The target is a MoaB/Mog domain-containing protein from Corynebacterium.

Target sequence: MPQRKAQIIVSSDRILSGEKPNRAGEKAVEILRTHDIDVAPPSIVPEGYTPVDDALRTAVDTGTDIVVVIGGTGIGAANLTPEVTERYIKARLYGLETQVLLRGLESSPKAGLSRGIIGMTDHGGGSLIINCASSTGAVADALGVIAPLLADVFRSRGE

Starting minibinder sequence: SLLRILEFIAELVEEQAGMASPSTTDEDIEEDLEDIAFEALEELEEEGGEFNAEERFEASSELLSIAREMFREVRRQRQ

Here is the predicted structure of the unmutated complex.
């Protein structure tokens, strides 16, 4: 298997301004690297539709295999990551979303408040996009489920 | 040890309190404390082995309670 490439996008005004450390993004990098993935430095962007869309478009257009978008999955006014992501998805992985939810519920009932999307940007190709809630625990839960399955995802994508 | 975990939480709480701004909401603070509790949980699991789901939920709740109390004390001292 060729080494797959990942981009982490963190949507957070507080992390961008230095008011909060990027613990969640660092956790994502750590987990993916233990699965032999070439992870680019995280991209930290403001909250909102357009900053997430710009970063996501760049990652997808660059040919990134895995794009993790952290933050923007709640019900707040600027929480629009799922709405952005939805426009890119041609093959949505509802089963994997459910697996992530079930794992998250073992940690907190708040896992049920996330609106995150997981899917491929194409059939037989494209990028895997993963939405994660902003907490470090939510990232660890989601990637703990997904990372072990990445070889199967890429095999199914069509090597 | 328990003392090591309490010192770990205290250090992270102090760091986070020093990064707060006037625009930091109560919801922001709670999220930050949940992250600190999660990191403390990982430290506990590295020392003593993984918890099952029920144990993780209980340990998580206790660590968060500790982080909340420490944050209240740090904030009081900074006023």

All structures and binding effects described here come from computation, and none is a laboratory measurement.

The first variant carries D32V and D35A, both in the binder's second helix. In the starting design, D32 forms salt bridges with target R14 and K20, while D35 pairs with target K20 and hydrogen bonds to target T136, including its backbone. Predicted binding is greatly reduced, and the variant cannot be placed on the target with confidence. Valine and alanine offer neither charge nor side-chain hydrogen bonds, which probably leaves this basic patch without partners. The starting design remains the parent.

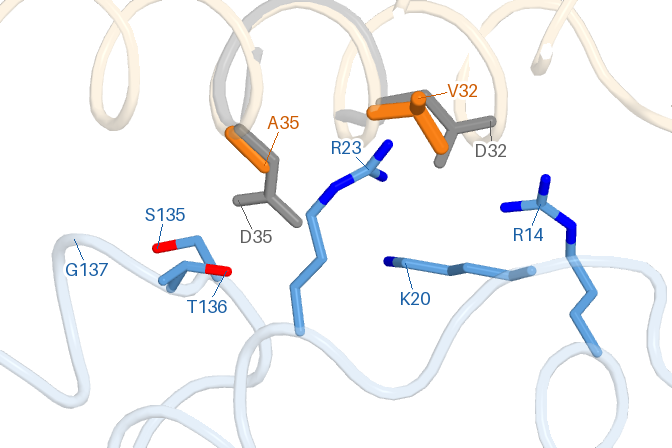
D32V and D35A laid onto the parent's pose near target R14, K20 and T136, with old side chains in gray, new ones in orange and target residues in blue. Only one of the repeated predictions is pictured each time, with dashes for its possible hydrogen bonds; the text counts only contacts that most of the models share.

E34H and F38I also lie in helix 2. E34 makes a salt bridge with target K110, and F38 rests against target T136, G137 and A140. The pair is expected to reduce affinity sharply. H34 only grazes target S108, and I38 only grazes target S107 and G137. Binder E39 picks up a hydrogen bond to target T136, but D35 loses its own. The shorter, branched isoleucine may cover this surface less well than a flat ring, though the lost charge could matter as much.

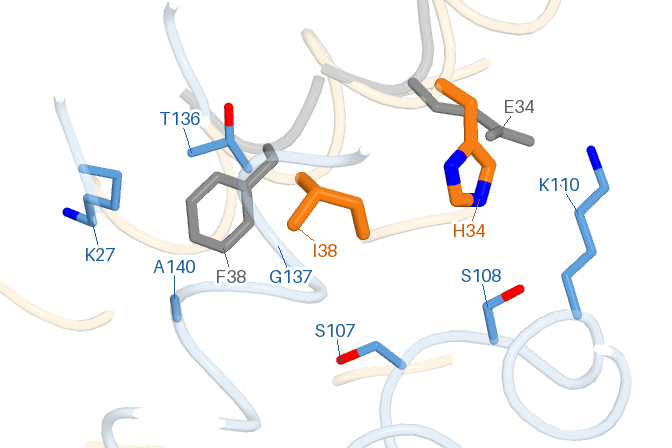
E34H and F38I with target K110, S107, S108, T136, G137 and A140.

The next variant combines E15L, in helix 1, with D32A. E15 pairs with target R23, and D32 with target R14 and K20. Predicted binding falls steeply, and no reliable pose emerges. Both mutations take an acid away from a basic partner, so weaker charge complementarity is a plausible cause.

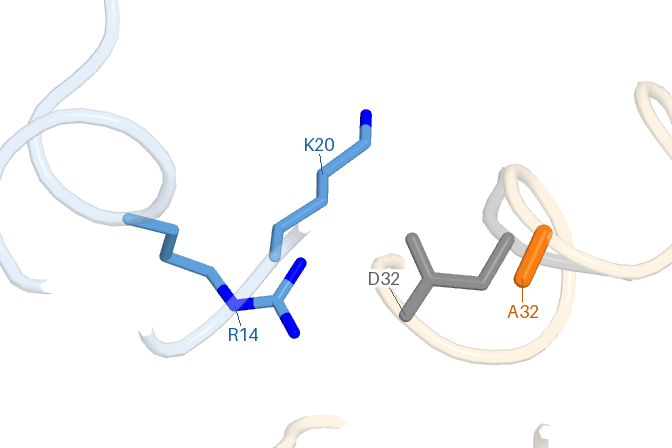
D32A with target R14 and K20.

L12I alters a helix 1 residue that just brushes target R23, while F38W enlarges the ring lying on target T136, G137 and A140. Predicted binding is reduced. I12 now packs against target R23, and W38 against target S107, G137 and D141, but binder F57 in helix 3 loses its contact with target S107. The larger indole may crowd out its neighbour, a reminder that new contacts can come at the expense of existing ones.

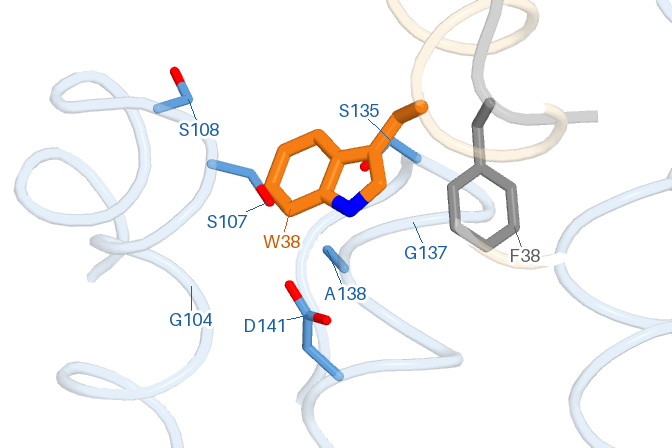
F38W with target S107, G137, D141 and nearby residues.

L12M and E34L change the same lightly touching leucine and the glutamate paired with target K110. This variant is expected to reduce affinity. M12 stays at the fringe of target R23, much as leucine did, and L34 makes only glancing contact with target K110. The missing salt bridge is the likelier cause, since leucine cannot answer a lysine's charge.

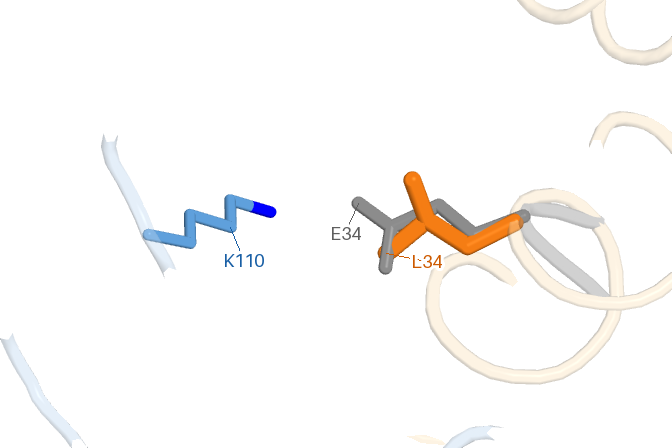
E34L with target K110.

L12K places a lysine at the position bordering target R23, and D32S replaces the partner of target R14 and K20. Predicted binding is much reduced. K12 brings its positive charge close to target R23, while S32 hardly reaches target K20. Added repulsion and lost attraction probably both contribute; serine is polar, but short and uncharged.

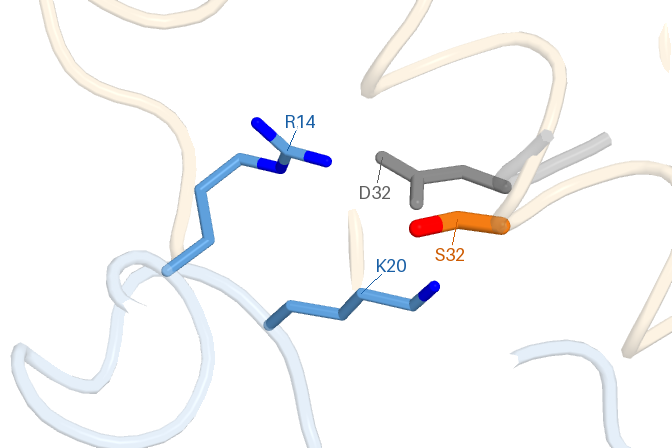
D32S with target R14 and K20.

M19L changes a helix 1 methionine that lies across the target loop residues E19, K20 and P21. It comes with E39A in helix 2, where the glutamate has only marginal contact with target R23. Predicted binding is improved, and this variant becomes the parent. L19 packs against target E19 alone, and A39 has no lasting contact. The salt bridges from binder E15 to target R23 and from binder D32 to target K20 disappear, so the contacts do not explain the gain. Leucine and alanine both suit helices and might steady the binder, but neither can be credited alone.

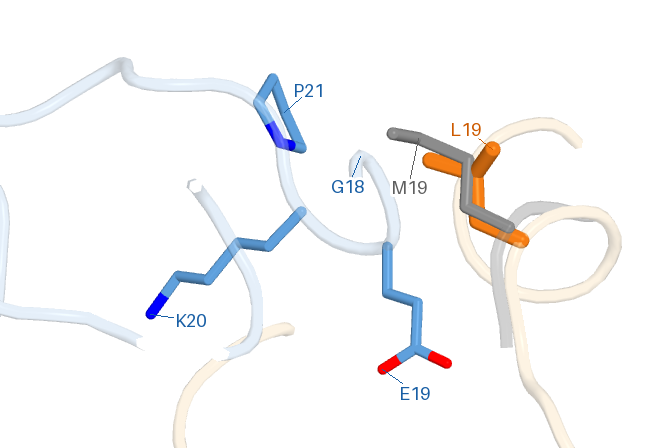
M19L with target G18, E19, K20 and P21.

On this new parent, L19T and D28N replace the leucine resting on target E19 and a helix 2 aspartate resting on target R14. The combination is expected to reduce affinity. N28 still packs against target R14, but T19 has no persistent contact. Binder Q16 loses the hydrogen bond it makes in the parent to the backbone of target E19, although binder T24 gains one to that residue. Threonine may be too short to reach the loop, and asparagine gives up a charge beside an arginine.

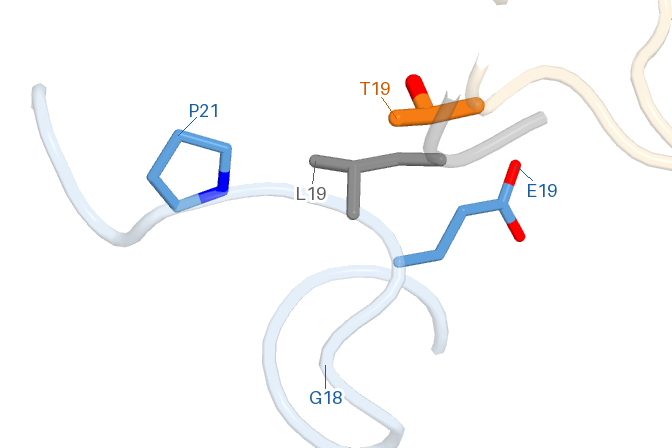
L19T with target G18, E19 and P21.

L19Y puts an aromatic ring in place of the leucine on target E19, and E31D shortens a helix 2 glutamate that, in this parent, lightly touches target K20 and S134. Predicted binding is reduced. Y19 packs against target E19 and P21, D31 pairs with target K110, and binder E15 and D32 recover their lost salt bridges. These gains do not account for the result. One possible cost is that binder Q16 again loses its backbone hydrogen bond to target E19.

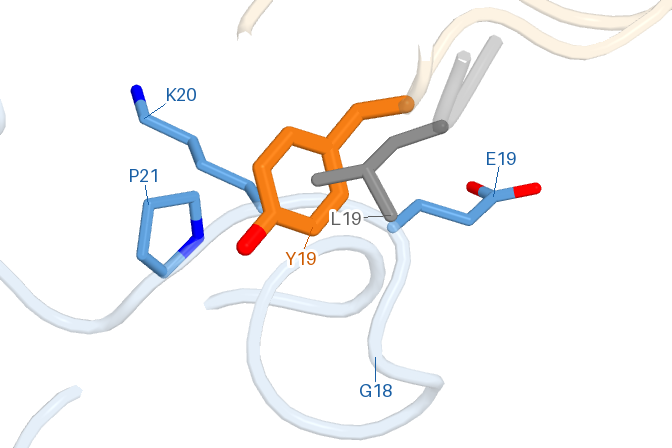
L19Y with target G18, E19, K20 and P21.

Q16N and E30D each shorten a side chain by one methylene. Q16, in helix 1, hydrogen bonds to the backbone of target E19, and E30, in helix 2, skims target K110. Together they are expected to reduce affinity. Neither new residue keeps a stable contact, and binder L19 comes away from target E19, despite gains elsewhere such as a hydrogen bond from binder E31 to target S134. Reach appears to matter here: asparagine retains the amide but probably cannot deliver it to the loop.

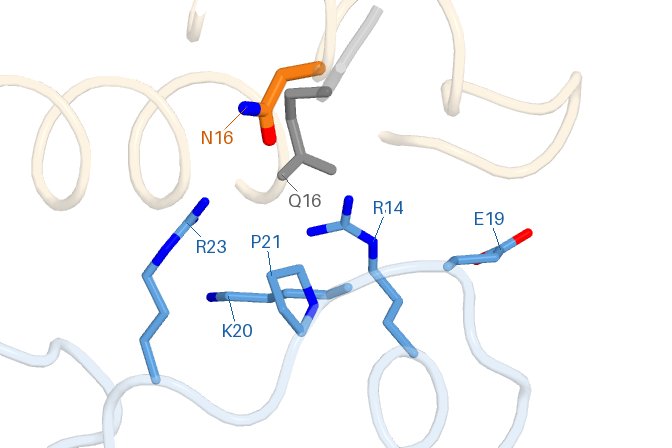
Q16N with target R14, E19, K20, P21 and R23.

S23K changes a serine in the loop between the binder's first two helices, where it brushes target E19. It is paired with D32W, which replaces the aspartate bridging to target R14. Predicted binding drops substantially. K23 makes a backbone hydrogen bond to target R14, while W32 only skirts target E19 and K20. Binder R56 gains polar contacts with target S107 and D141, and Q16 loses its hold on the target loop. As with the other replacements of D32, loss of the acid is a likely cause, and bulk seems to be no substitute.

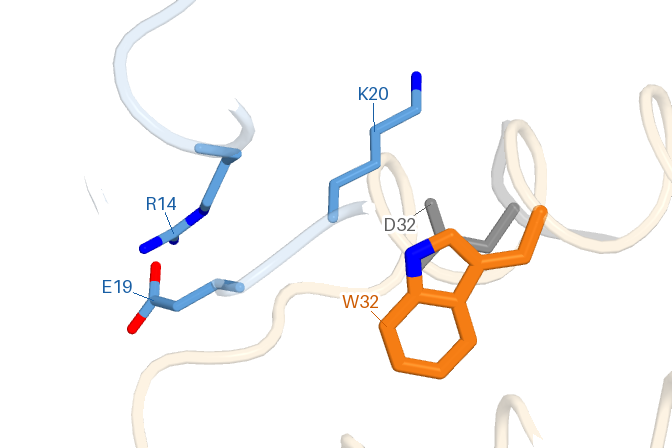
D32W with target R14, E19 and K20.

S23D changes the same loop serine beside target E19, along with L44E at a helix 2 position that has no regular target contact. This variant is expected to enhance affinity, and it becomes the parent. Neither new acid makes a lasting contact. Binder E31, however, now hydrogen bonds to target S134 and to the backbone of target S135, against which it also packs. The benefit may be indirect, through better seating of helix 2 or a more negative binder facing a basic site, and the two mutations cannot be separated.

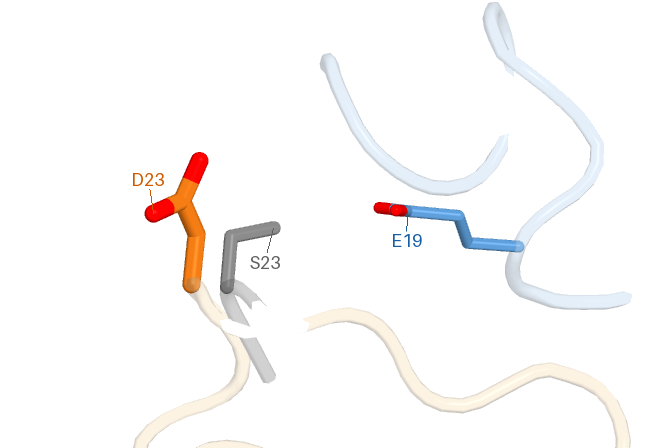
S23D with target E19.

D28N is next combined with E34R. In the parent, D28 lies against target R14 and E34 pairs with target K110. Predicted binding is greatly reduced, with no dependable pose. D28N was less damaging in its earlier combination, which suggests that placing an arginine opposite the target's lysine adds a penalty, although the parent and the accompanying mutation both differ.

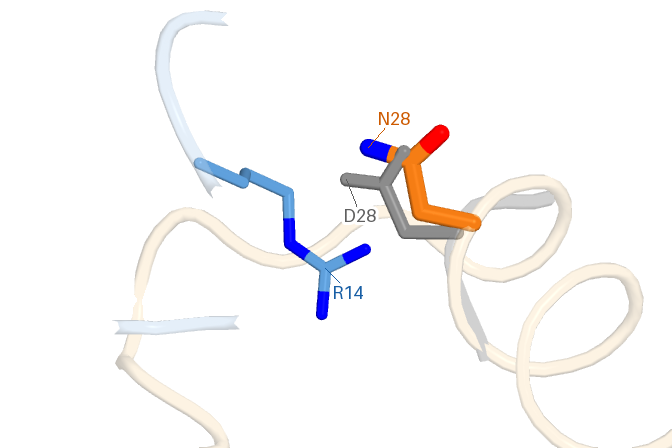
D28N laid onto the parent's pose beside target R14.

L19D and E31T replace the leucine on target E19 and a glutamate that now pairs with target K20 and hydrogen bonds to target S134 and S135. A large reduction in affinity is expected, and the complex cannot be modelled confidently. Aspartate would bring a negative charge up to the target's glutamate, while threonine lacks the length and charge that probably sustain the E31 network.

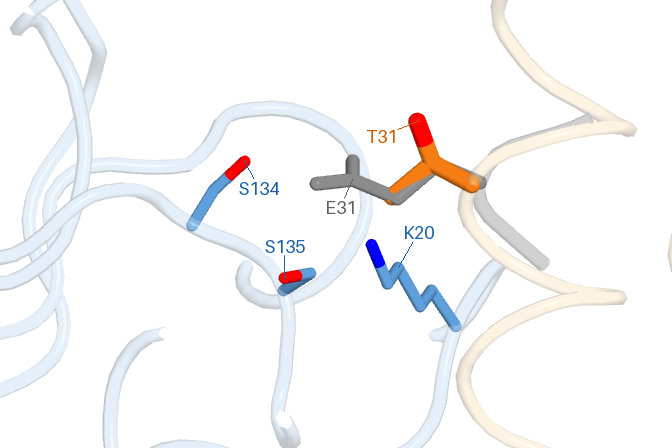
E31T laid onto the parent's pose beside target K20, S134 and S135.

D35N and F38M alter the aspartate linking target K20 and T136 and the ring covering target T136, G137 and A140. Predicted binding is severely reduced, again without a trustworthy pose. Even mild-looking substitutions can remove what matters: asparagine keeps aspartate's shape but not its charge, and methionine stays hydrophobic but has no rigid, flat face. Either loss could be responsible.

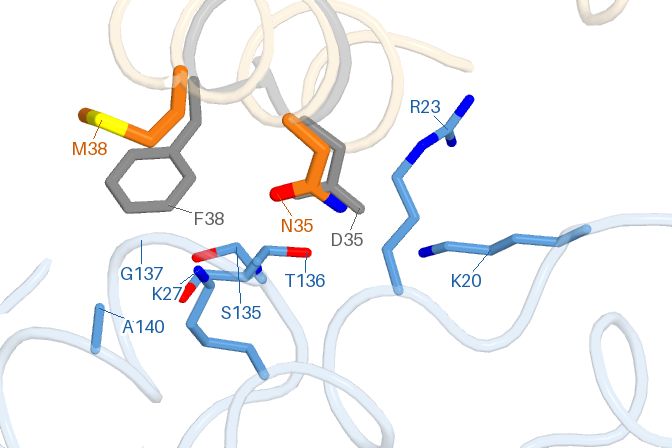
D35N and F38M laid onto the parent's pose near target K20, T136, G137 and A140.

S21D changes a binder loop serine that hydrogen bonds to target E19, and E44A removes an acid with no regular target contact. The variant is expected to reduce affinity. D21 presses against target E19, putting like charges together, while A44 stays out of contact. Binder T24 gains a hydrogen bond to target E19, but trading the serine's hydrogen bond for repulsion probably costs more.

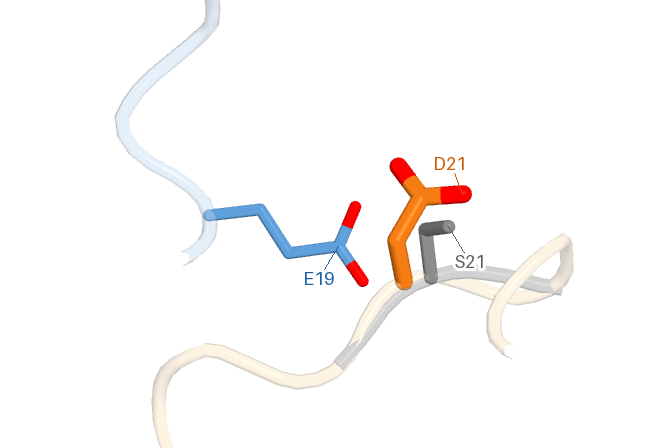
S21D with target E19.

E15K reverses the charge of a helix 1 residue that has no consistent contact in this parent, and E34G removes the side chain paired with target K110. Predicted binding is reduced. Neither new residue holds a contact with the target. The lost salt bridge is a likely reason, in keeping with every other replacement of E34, and glycine may also loosen the helix.

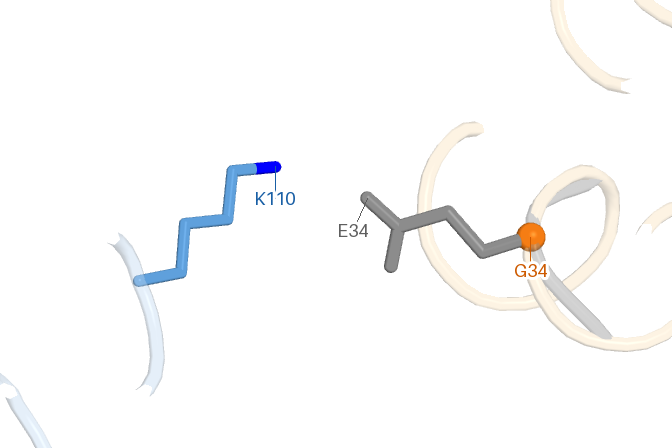
E34G with target K110.

L12W enlarges the leucine at the edge of target R23, and D35V replaces the aspartate that engages target K20 and T136. This pair is expected to reduce affinity heavily, and no convincing pose is found. The tryptophan's effect is unclear, but valine, like alanine and asparagine before it, cannot supply the carboxylate that seems to anchor this position.

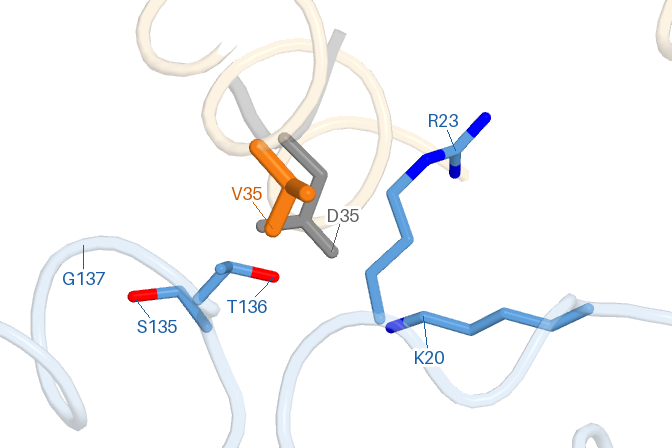
D35V laid onto the parent's pose near target K20, S135, T136 and G137.

The best design overall carries M19L, S23D, E39A and L44E. Its predicted binding is greatly improved over the starting design, and its interface is modelled with confidence.

Final sequence: SLLRILEFIAELVEEQAGLASPDTTDEDIEEDLEDIAFAALEEEEEEGGEFNAEERFEASSELLSIAREMFREVRRQRQ

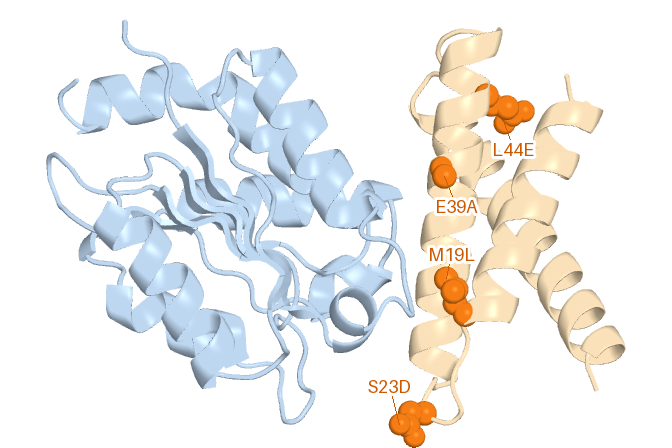
The whole final complex, with the target in pale blue, the binder in pale orange and side chains that differ from the start as orange spheres.

For this target, the predictions favor an acidic face on binder helix 2. E31 and D35 pair with target K20 and hydrogen bond to the stretch from target S134 to T136. D32 and D28 meet target R14, E34 meets target K110, and E42, which was never varied, meets target K27. Phenylalanine is favored at binder position 38, over target T136, G137 and A140, with room left for binder F57 on target S107. Around target E19, the preferred binder side chains are uncharged: a glutamine long enough to reach the backbone at 16, a leucine at 19 and a hydrogen-bonding serine at 21.

The predictions argue against removing the acids at binder positions 32, 34 and 35, shortening Q16 or E31, placing acids directly against target E19, or bringing positive charges up to target R23 and K110. Because mutations came in pairs, these preferences are firmest where several variants agree. The predicted gains came from changes around the edge of the interface or outside it, with the acidic residues at its center and the F38 ring retained.